The target was peptidyl-tRNA hydrolase from Hyphomicrobiales.

Target sequence: MNGVAKEQRNKAGTAEAELRMWLFIRKDLPMPPGKLAAQAGHGYGTCLWLSNDRDPDLVSMYMSHAQAKIAVSVKNEVELLKCVEACKEGGLVAVAVKDAARTVFDKSTYTVGAVGPCFRKDLPKRVSRLRLFEAWQTQSN

Starting nanobody (VHH), numbered sequentially along the chain: QVQLVESGGGLVQAGGSLRLSCAASGSIRFIYEMGWYRQAPGKQRELVAAIILTTGTEYADSVKGRFTLSRDNAKNTVYLQMNSLKPEDTAVYYCNVYGSRTYWGQGTQVTVSS

Folding the sequences together gives this model.
């Protein structure tokens, strides 16, 4: 038995509201909202699938409650991949999502990354210090 | 319990070739990613090449066109064909499986002399 056992982790890390997922969005790669939504779905979906295979009780707890998802900004593709790798090195479930090329140069690129479900305290510092994602452009004004 | 058994490292002159292999000695319930990382002295470990379930085969930019990753699905084995080797390819190469669990091989040394 593992997962969210609260007695060993000072109980502060076992509240269902504290289980979250994080999405890493590149500040240098604007996407239409529909594409961002699809890429986020790939990231979150893959992380949940892997997590359920590893720790079904953790996923059951996440899915049975708020299912909180936090979008944060990374500077570029290099930082995206470093954040994903740092999460994996820390024992977390994390993936990077690659999109098919849509440009005249026909080059695929990593668009978003995702991690979790996990507790914020278990994130590497590189990730936990990232700022919330804001829109690439002020469109609603 | 799963063990990753690596082979094929060694000393080779610049411009030469090596073929690394990594076989899983056991049942792995689910593989999301299988491939190779490397670590040179004083540097962080970096991805070299991997087969990733959702995206296909990925290569580090520094090895594209020179290295080829292939897989023998029947034996659950991956091979890294390394051609046109350069001194900067010198590193310990680690087999990695990421999925149900994370598994690492013991590492195999590749040394490319000028």
């Amino acid at each position: 038995m593992n997962g969210v056992a609260k007695e060993q982790r000072n109980k502060a890390g076992t509240a269902e509201a504290e289980l979250r997922m994080w999405l890493f969005i590149r500040k240098d790669l604007p996407m239409p909202p529909g594409k961002l939504a699809a890429q986020a779905g790939h990231g979150y979906g893959t992380c949940l699938w892997l997590s359920n295979d590893r720790d079904p009780d953790l996923v059951s707890m996440y899915m049975s409650h708020a299912q909180a998802k936090i979008a944060v900004s990374v500077k570029n593709e290099v930082e995206l991949l470093k954040c994903v790798e740092a999460c994996k090195e820390g024992g977390l479930v994390a993936v990077a999502v690659k999109d098919a090329a849509r440009t005249v140069f026909d080059k695929s690129t990593y668009t978003v990354g995702a991690v979790g479900p996990c507790f914020r305290k278990d994130l590497p510092k590189r990730v936990s210090r990232l700022r919330l994602f804001e829109a690439w452009q002020t469109q609603s004004n | 319990q799963v063990q990753l058994v690596e082979s094929g490292g060694g000393l080779v002159q610049a411009g030469g070739s090596l073929r690394l292999s990594c076989a899983a000695s056991g049942s792995i319930r689910f593989i999301y990613e299988m491939g190779w990382y490397r670590q040179a002295p004083g540097k962080q470990r970096e991805l070299v090449a991997a087969i990733i379930l959702t995206t296909g085969t990925e290569y580090a930019d520094s090895v594209k066109g020179r290295f080829t990753l292939s897989r023998d699905n029947a034996k659950n084995t991956v091979y890294l064909q390394m051609n046109s080797l350069k001194p900067e390819d010198t590193a310990v190469y680690y087999c990695n499986v990421y999925g149900s669990r994370t598994y690492w091989g013991q590492g195999t040394q590749v040394t490319v002399s000028s």

All structures and binding outcomes described here came from computation, and none was measured.

## Trial 1: R29T/Y98I/G99R

Were the binder to take on R29T/Y98I/G99R, the predicted result would be weaker binding. In the starting design, the first incumbent, binder R29 formed a salt bridge with target D53, while Y98 and the G99 backbone made hydrogen bonds to the target. The variant could not be placed reliably, and no single edit could be blamed.

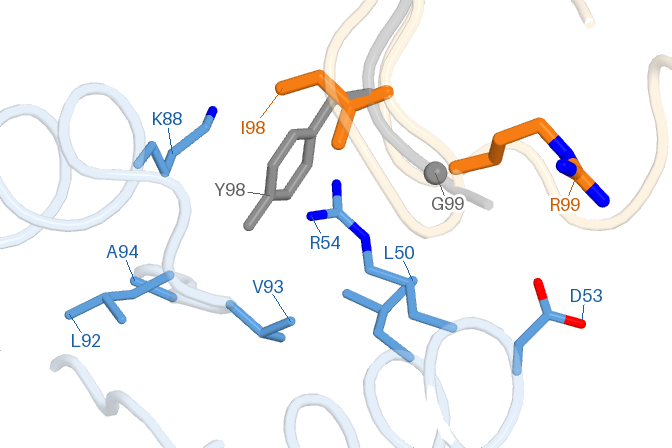
Y98I/G99R overlaid on the earlier pose near target R54, K88 and A94, with old side chains gray, new ones orange and target residues blue. Each close-up shows one of several predicted models, with close polar atoms joined by dashes; the text goes by what most predictions agree on, which may be fewer bonds.

## Trial 2: G99S

Our calculations indicated that G99S disfavored complex formation. The backbone of binder G99, in CDR3, had hydrogen-bonded to target R54, and the serine variant had no dependable pose. Glycine may have allowed a loop shape or close approach that a side chain hindered.

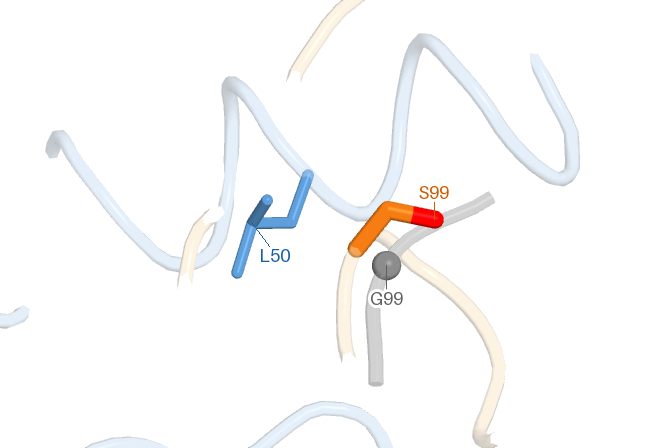
G99S beside target L50.

## Trial 3: S100R

Carrying S100R, the binder was predicted to bind worse than the incumbent. Binder S100, in CDR3, had hydrogen-bonded to target D53. The new contacts were uncertain, but a long, positive side chain plausibly fitted poorly beside target R54, despite the acid nearby.

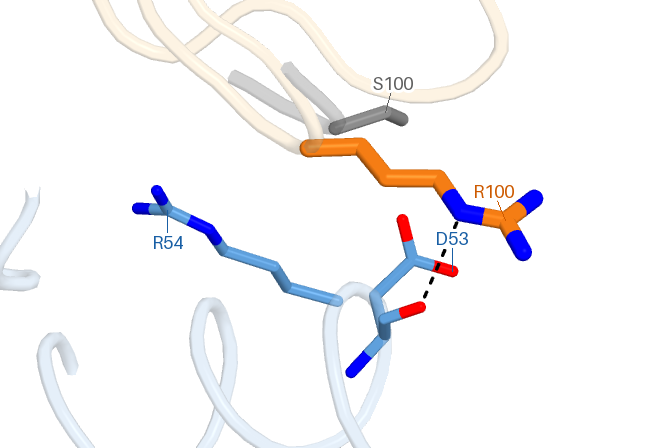
S100R with target D53 and R54.

## Trial 4: R29L/Y32F/Y98I

Adopting R29L/Y32F/Y98I resulted in a loss of predicted affinity. Binder Y32, in CDR1, had rested against target T46, L50 and V95. Phenylalanine kept its ring, while the other edits removed the charge of R29 and the ring and hydroxyl of Y98. No trustworthy complex emerged, and the effects could not be separated.

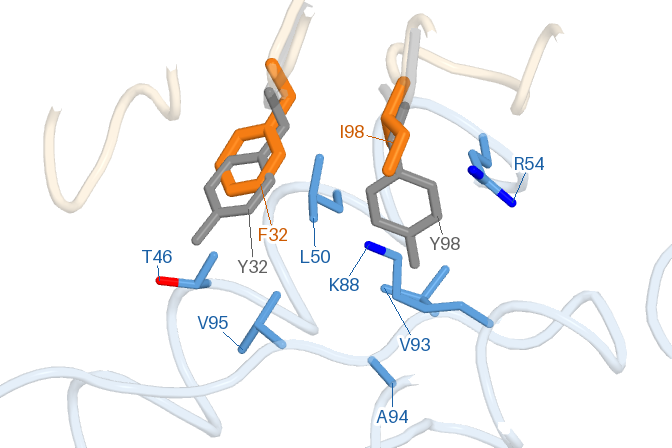
Y32F/Y98I overlaid on the earlier pose near target T46, L50, K88 and V95.

## Trial 5: L53N

The calculations indicated that L53N worked against complex formation. Binder L53, in CDR2, had packed against target W49. Asparagine is similar in size but polar, so it probably made a poorer partner for the indole ring, although its placement remained unresolved.

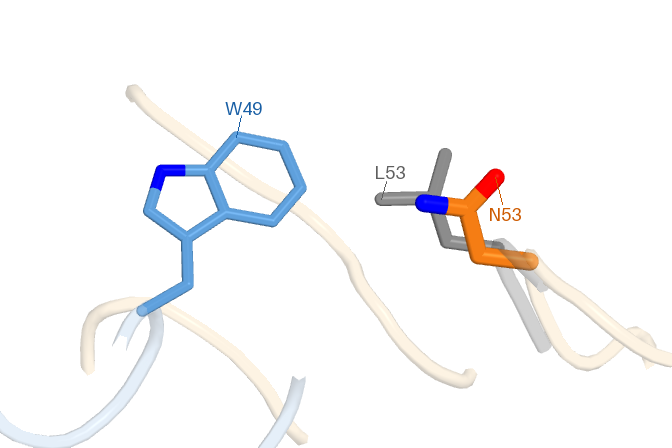
L53N beside target W49.

## Trial 6: T102D

With T102D, the binder was expected to bind less well than the incumbent. Binder T102, in CDR3, had hydrogen-bonded to target R54. Aspartate can pair with arginine, but no convincing pose supported that here. Its charge may have been costly to desolvate, or repelled by target E89.

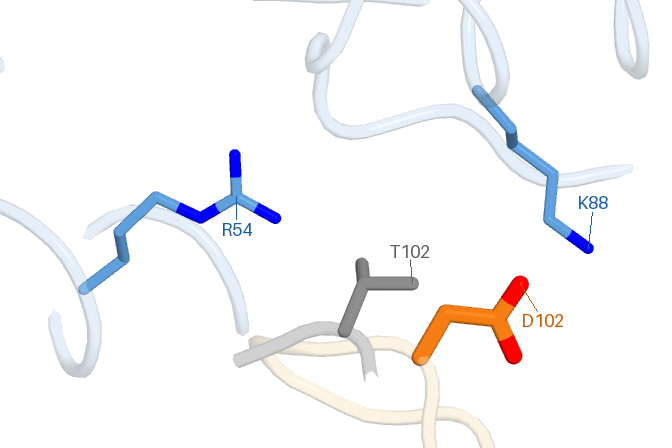
T102D with target R54 and K88.

## Trial 7: Y98Q

Were the binder to take on Y98Q, modelled binding would weaken. Binder Y98, in CDR3, had lain against target K88 and hydrogen-bonded to the backbone of L92 and A94. The variant had no reliable pose. Glutamine can form hydrogen bonds too, but presumably lacked tyrosine's reach and flat packing surface.

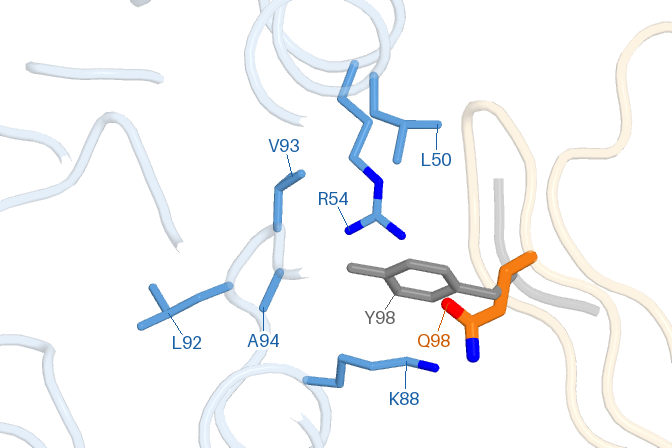
Y98Q overlaid on the earlier pose near target K88, L92 and A94.

## Trial 8: L53N/E58Y/Y98F

Our calculations indicated that L53N/E58Y/Y98F disfavored the complex. Binder E58, in CDR2, lost the charge that had paired with target K98, and Y98 lost its hydroxyl; the new contacts could not be established. Because L53N had already been unfavorable alone, this trial did not reveal the hydroxyl's worth. The starting design remained the incumbent.

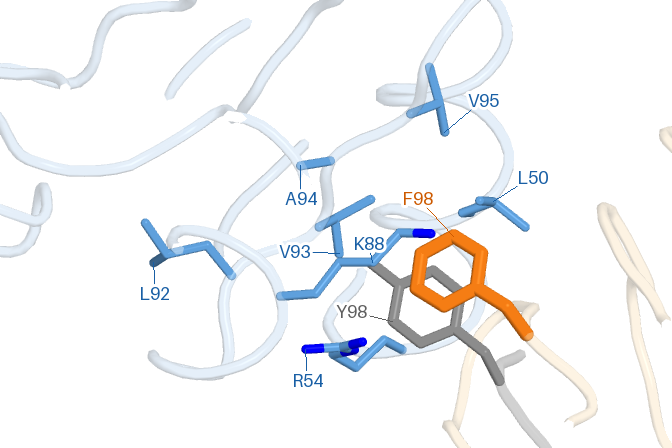
Y98F near target K88, L92 and A94.

## Trial 9: L53I/S100G/T102L

Carrying L53I/S100G/T102L, the binder was predicted to bind better than the incumbent, and all three edits were carried forward. Binder L102 packed against target K88 and E89, replacing threonine's hydrogen bond to R54. Lysine and glutamate have hydrocarbon stems, which can suit a nonpolar neighbor. Binder position 100 exchanged its hydrogen bond to target D53 for a backbone bond to R54, and binder R101 settled against R54 despite their like charges.

There were losses too. Binder I53 made no consistent contact, framework Y37 let go of target E85, and binder E58 lost its hydrogen bond to target Y110. The rearranged CDR3 contacts may have outweighed these, but no edit could be credited alone.

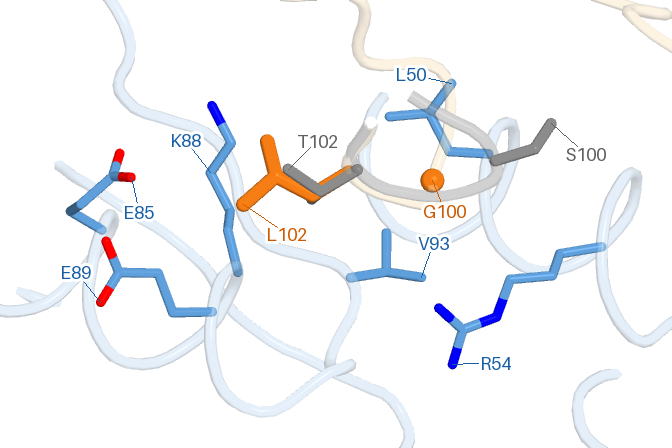
S100G/T102L near target R54, K88 and E89, with the old binder overlaid on the new pose.

## Trial 10: T57I

Adopting T57I resulted in essentially no change in predicted binding. Neither threonine nor isoleucine at this CDR2 position made lasting contact with the target, which probably explained the indifference. The edit was not kept.

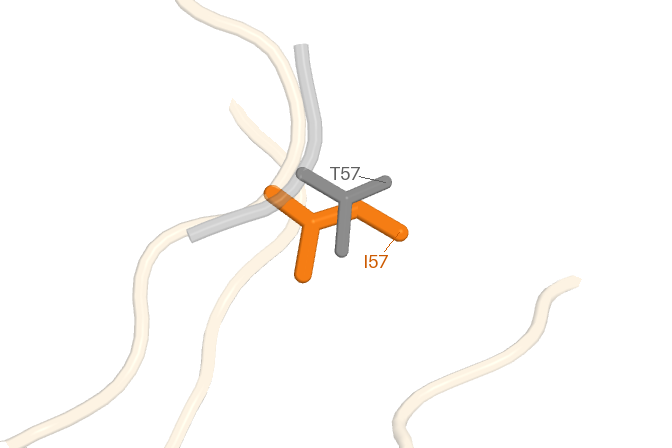
T57I, with no target residue close enough to draw.

## Trial 11: F30I

Our calculations indicated that F30I strongly favored complex formation, and the variant became the incumbent. Binder F30, in CDR1, had touched target W49 and L50. Isoleucine kept both contacts and added D53, while binder I53 now packed against W49 as well. The smaller, branched side chain may have let CDR1 and CDR2 close around the tryptophan together, so that fit counted for more than hydrophobic size.

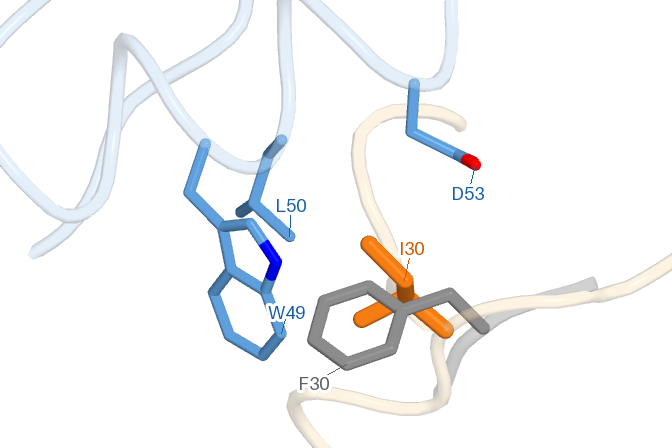
F30I with target W49, L50 and D53.

## Trial 12: R29Y/E58D/G100Y

With R29Y/E58D/G100Y, the binder was predicted to bind far worse than the incumbent. Binder Y29 lay against target D53 and R54 but lacked arginine's salt bridge and hydrogen bond to D53. Binder D58 kept the salt bridge to target K98 and traded packing on Y110 for a hydrogen bond. Binder Y100 retained the backbone bond to R54 and packed against it, while R101 ceased to. The lost charge pair or crowding in CDR3 might have been responsible, but neither was isolated.

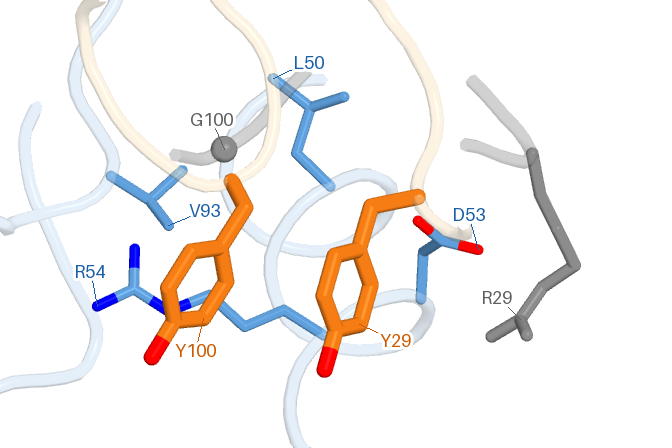
R29Y/G100Y near target L50, D53 and R54.

## Trial 13: I30M/T55Y/G100I

Were the binder to take on I30M/T55Y/G100I, the computed result would be a large loss of binding. The edits replaced binder I30 against target W49, L50 and D53, enlarged T55 in CDR2 against target K98, and added bulk at G100 beside target R54. Any of these could have spoiled the fit, and no credible pose was available to distinguish them.

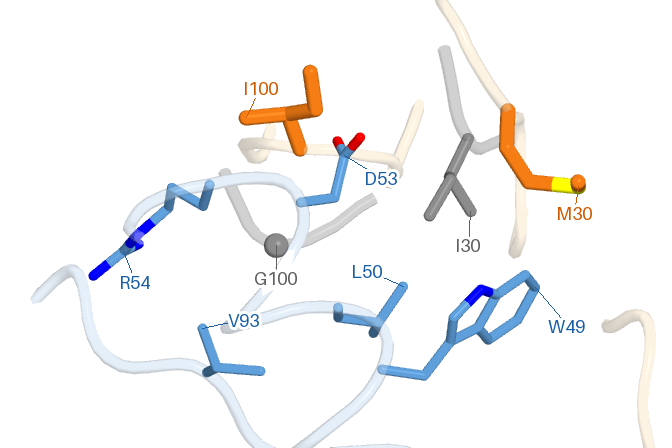
I30M/G100I overlaid on the earlier pose near target W49, L50, D53 and R54.

## Trial 14: Y32E

The calculations indicated that Y32E strongly disfavored complex formation. Binder Y32 had covered the largely nonpolar patch of target T46, L50 and V95. The variant could not be positioned with confidence, but removing the ring and bringing a charge to that patch was a likely cause.

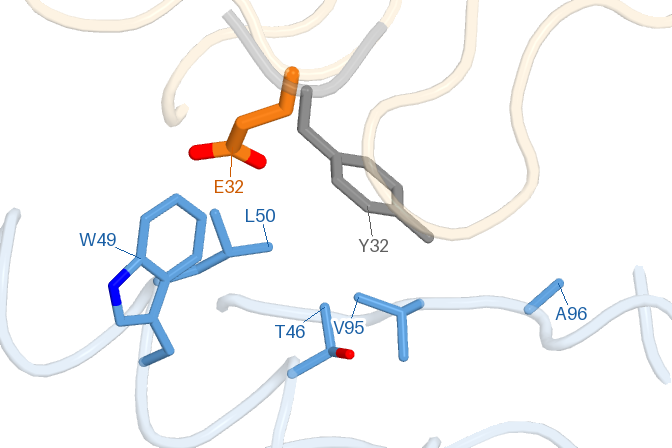
Y32E near target T46, L50 and V95.

## Trial 15: L102I

Carrying L102I, the binder was expected to bind much like the incumbent, which kept its leucine. Both isomers rested against target K88 and E89, suggesting that this CDR3 site accepted an aliphatic side chain with either branching pattern.

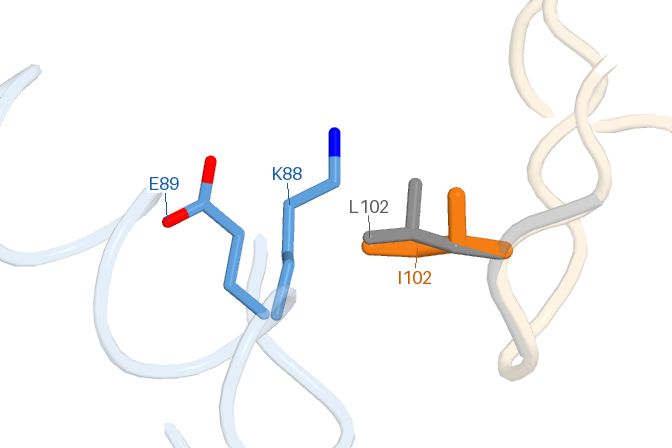
L102I with target K88 and E89.

## Trial 16: E58Y

Adopting E58Y resulted in weaker predicted binding. Binder Y58 still touched target Y110 but lost glutamate's packing and salt bridge with K98. Elsewhere, binder I52 gained contact with Y110, and R29 lost its hydrogen bond to the backbone of target D53. The added packing apparently did not repay these losses, and the incumbent stood.

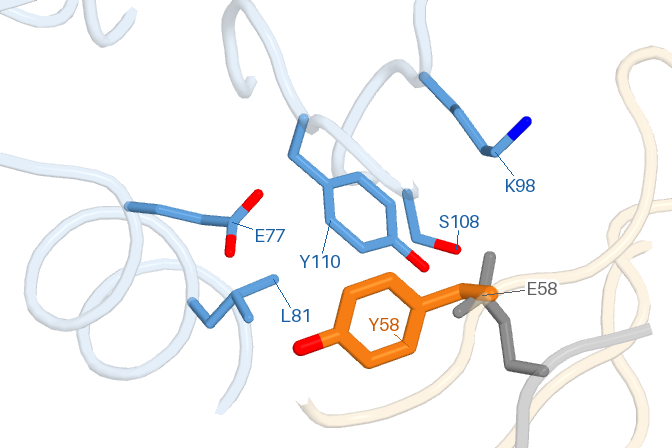
E58Y near target K98 and Y110.

## The final design and what the target favored

The best design carried F30I/L53I/S100G/T102L and was predicted to bind far better than the start, with a confidently modelled interface.

Final sequence: QVQLVESGGGLVQAGGSLRLSCAASGSIRIIYEMGWYRQAPGKQRELVAAIIITTGTEYADSVKGRFTLSRDNAKNTVYLQMNSLKPEDTAVYYCNVYGGRLYWGQGTQVTVSS

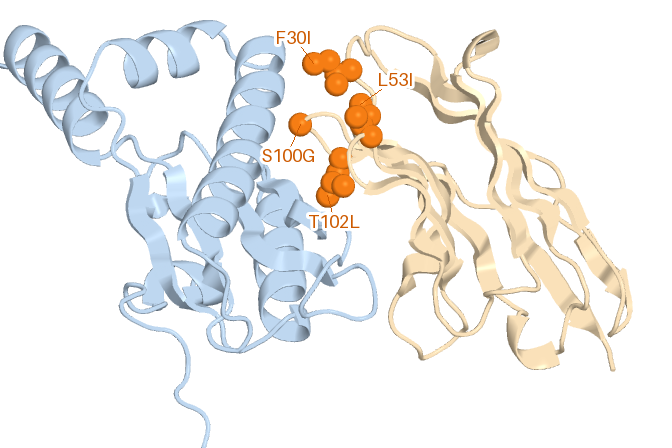
The whole final complex, with the target pale blue, the binder pale orange and side chains that differ from the start as orange spheres.

The predictions favored well-fitted nonpolar side chains against the target helix bearing T46, W49 and L50. Isoleucine at binder position 30 gave the clearest single gain, alongside tyrosine at 32 and an aliphatic residue at 53. Around target K88 and E89, they favored tyrosine at 98, which also reached the target backbone, and leucine or isoleucine at 102.

Salt bridges complemented this packing: binder E58 with target K98, R29 with D53, and E33 with K88. Only the first was probed alone, and E33 was never edited. Near target R54, the preferred design had glycines at 99 and 100 that hydrogen-bonded through their backbones, although G100 arrived together with other edits.

The predictions argued against an acidic residue at binder position 32 or 102, a polar amide at 53 or 98, and an aromatic replacement for the acid at 58. They also suggested avoiding added bulk at 99 and 100.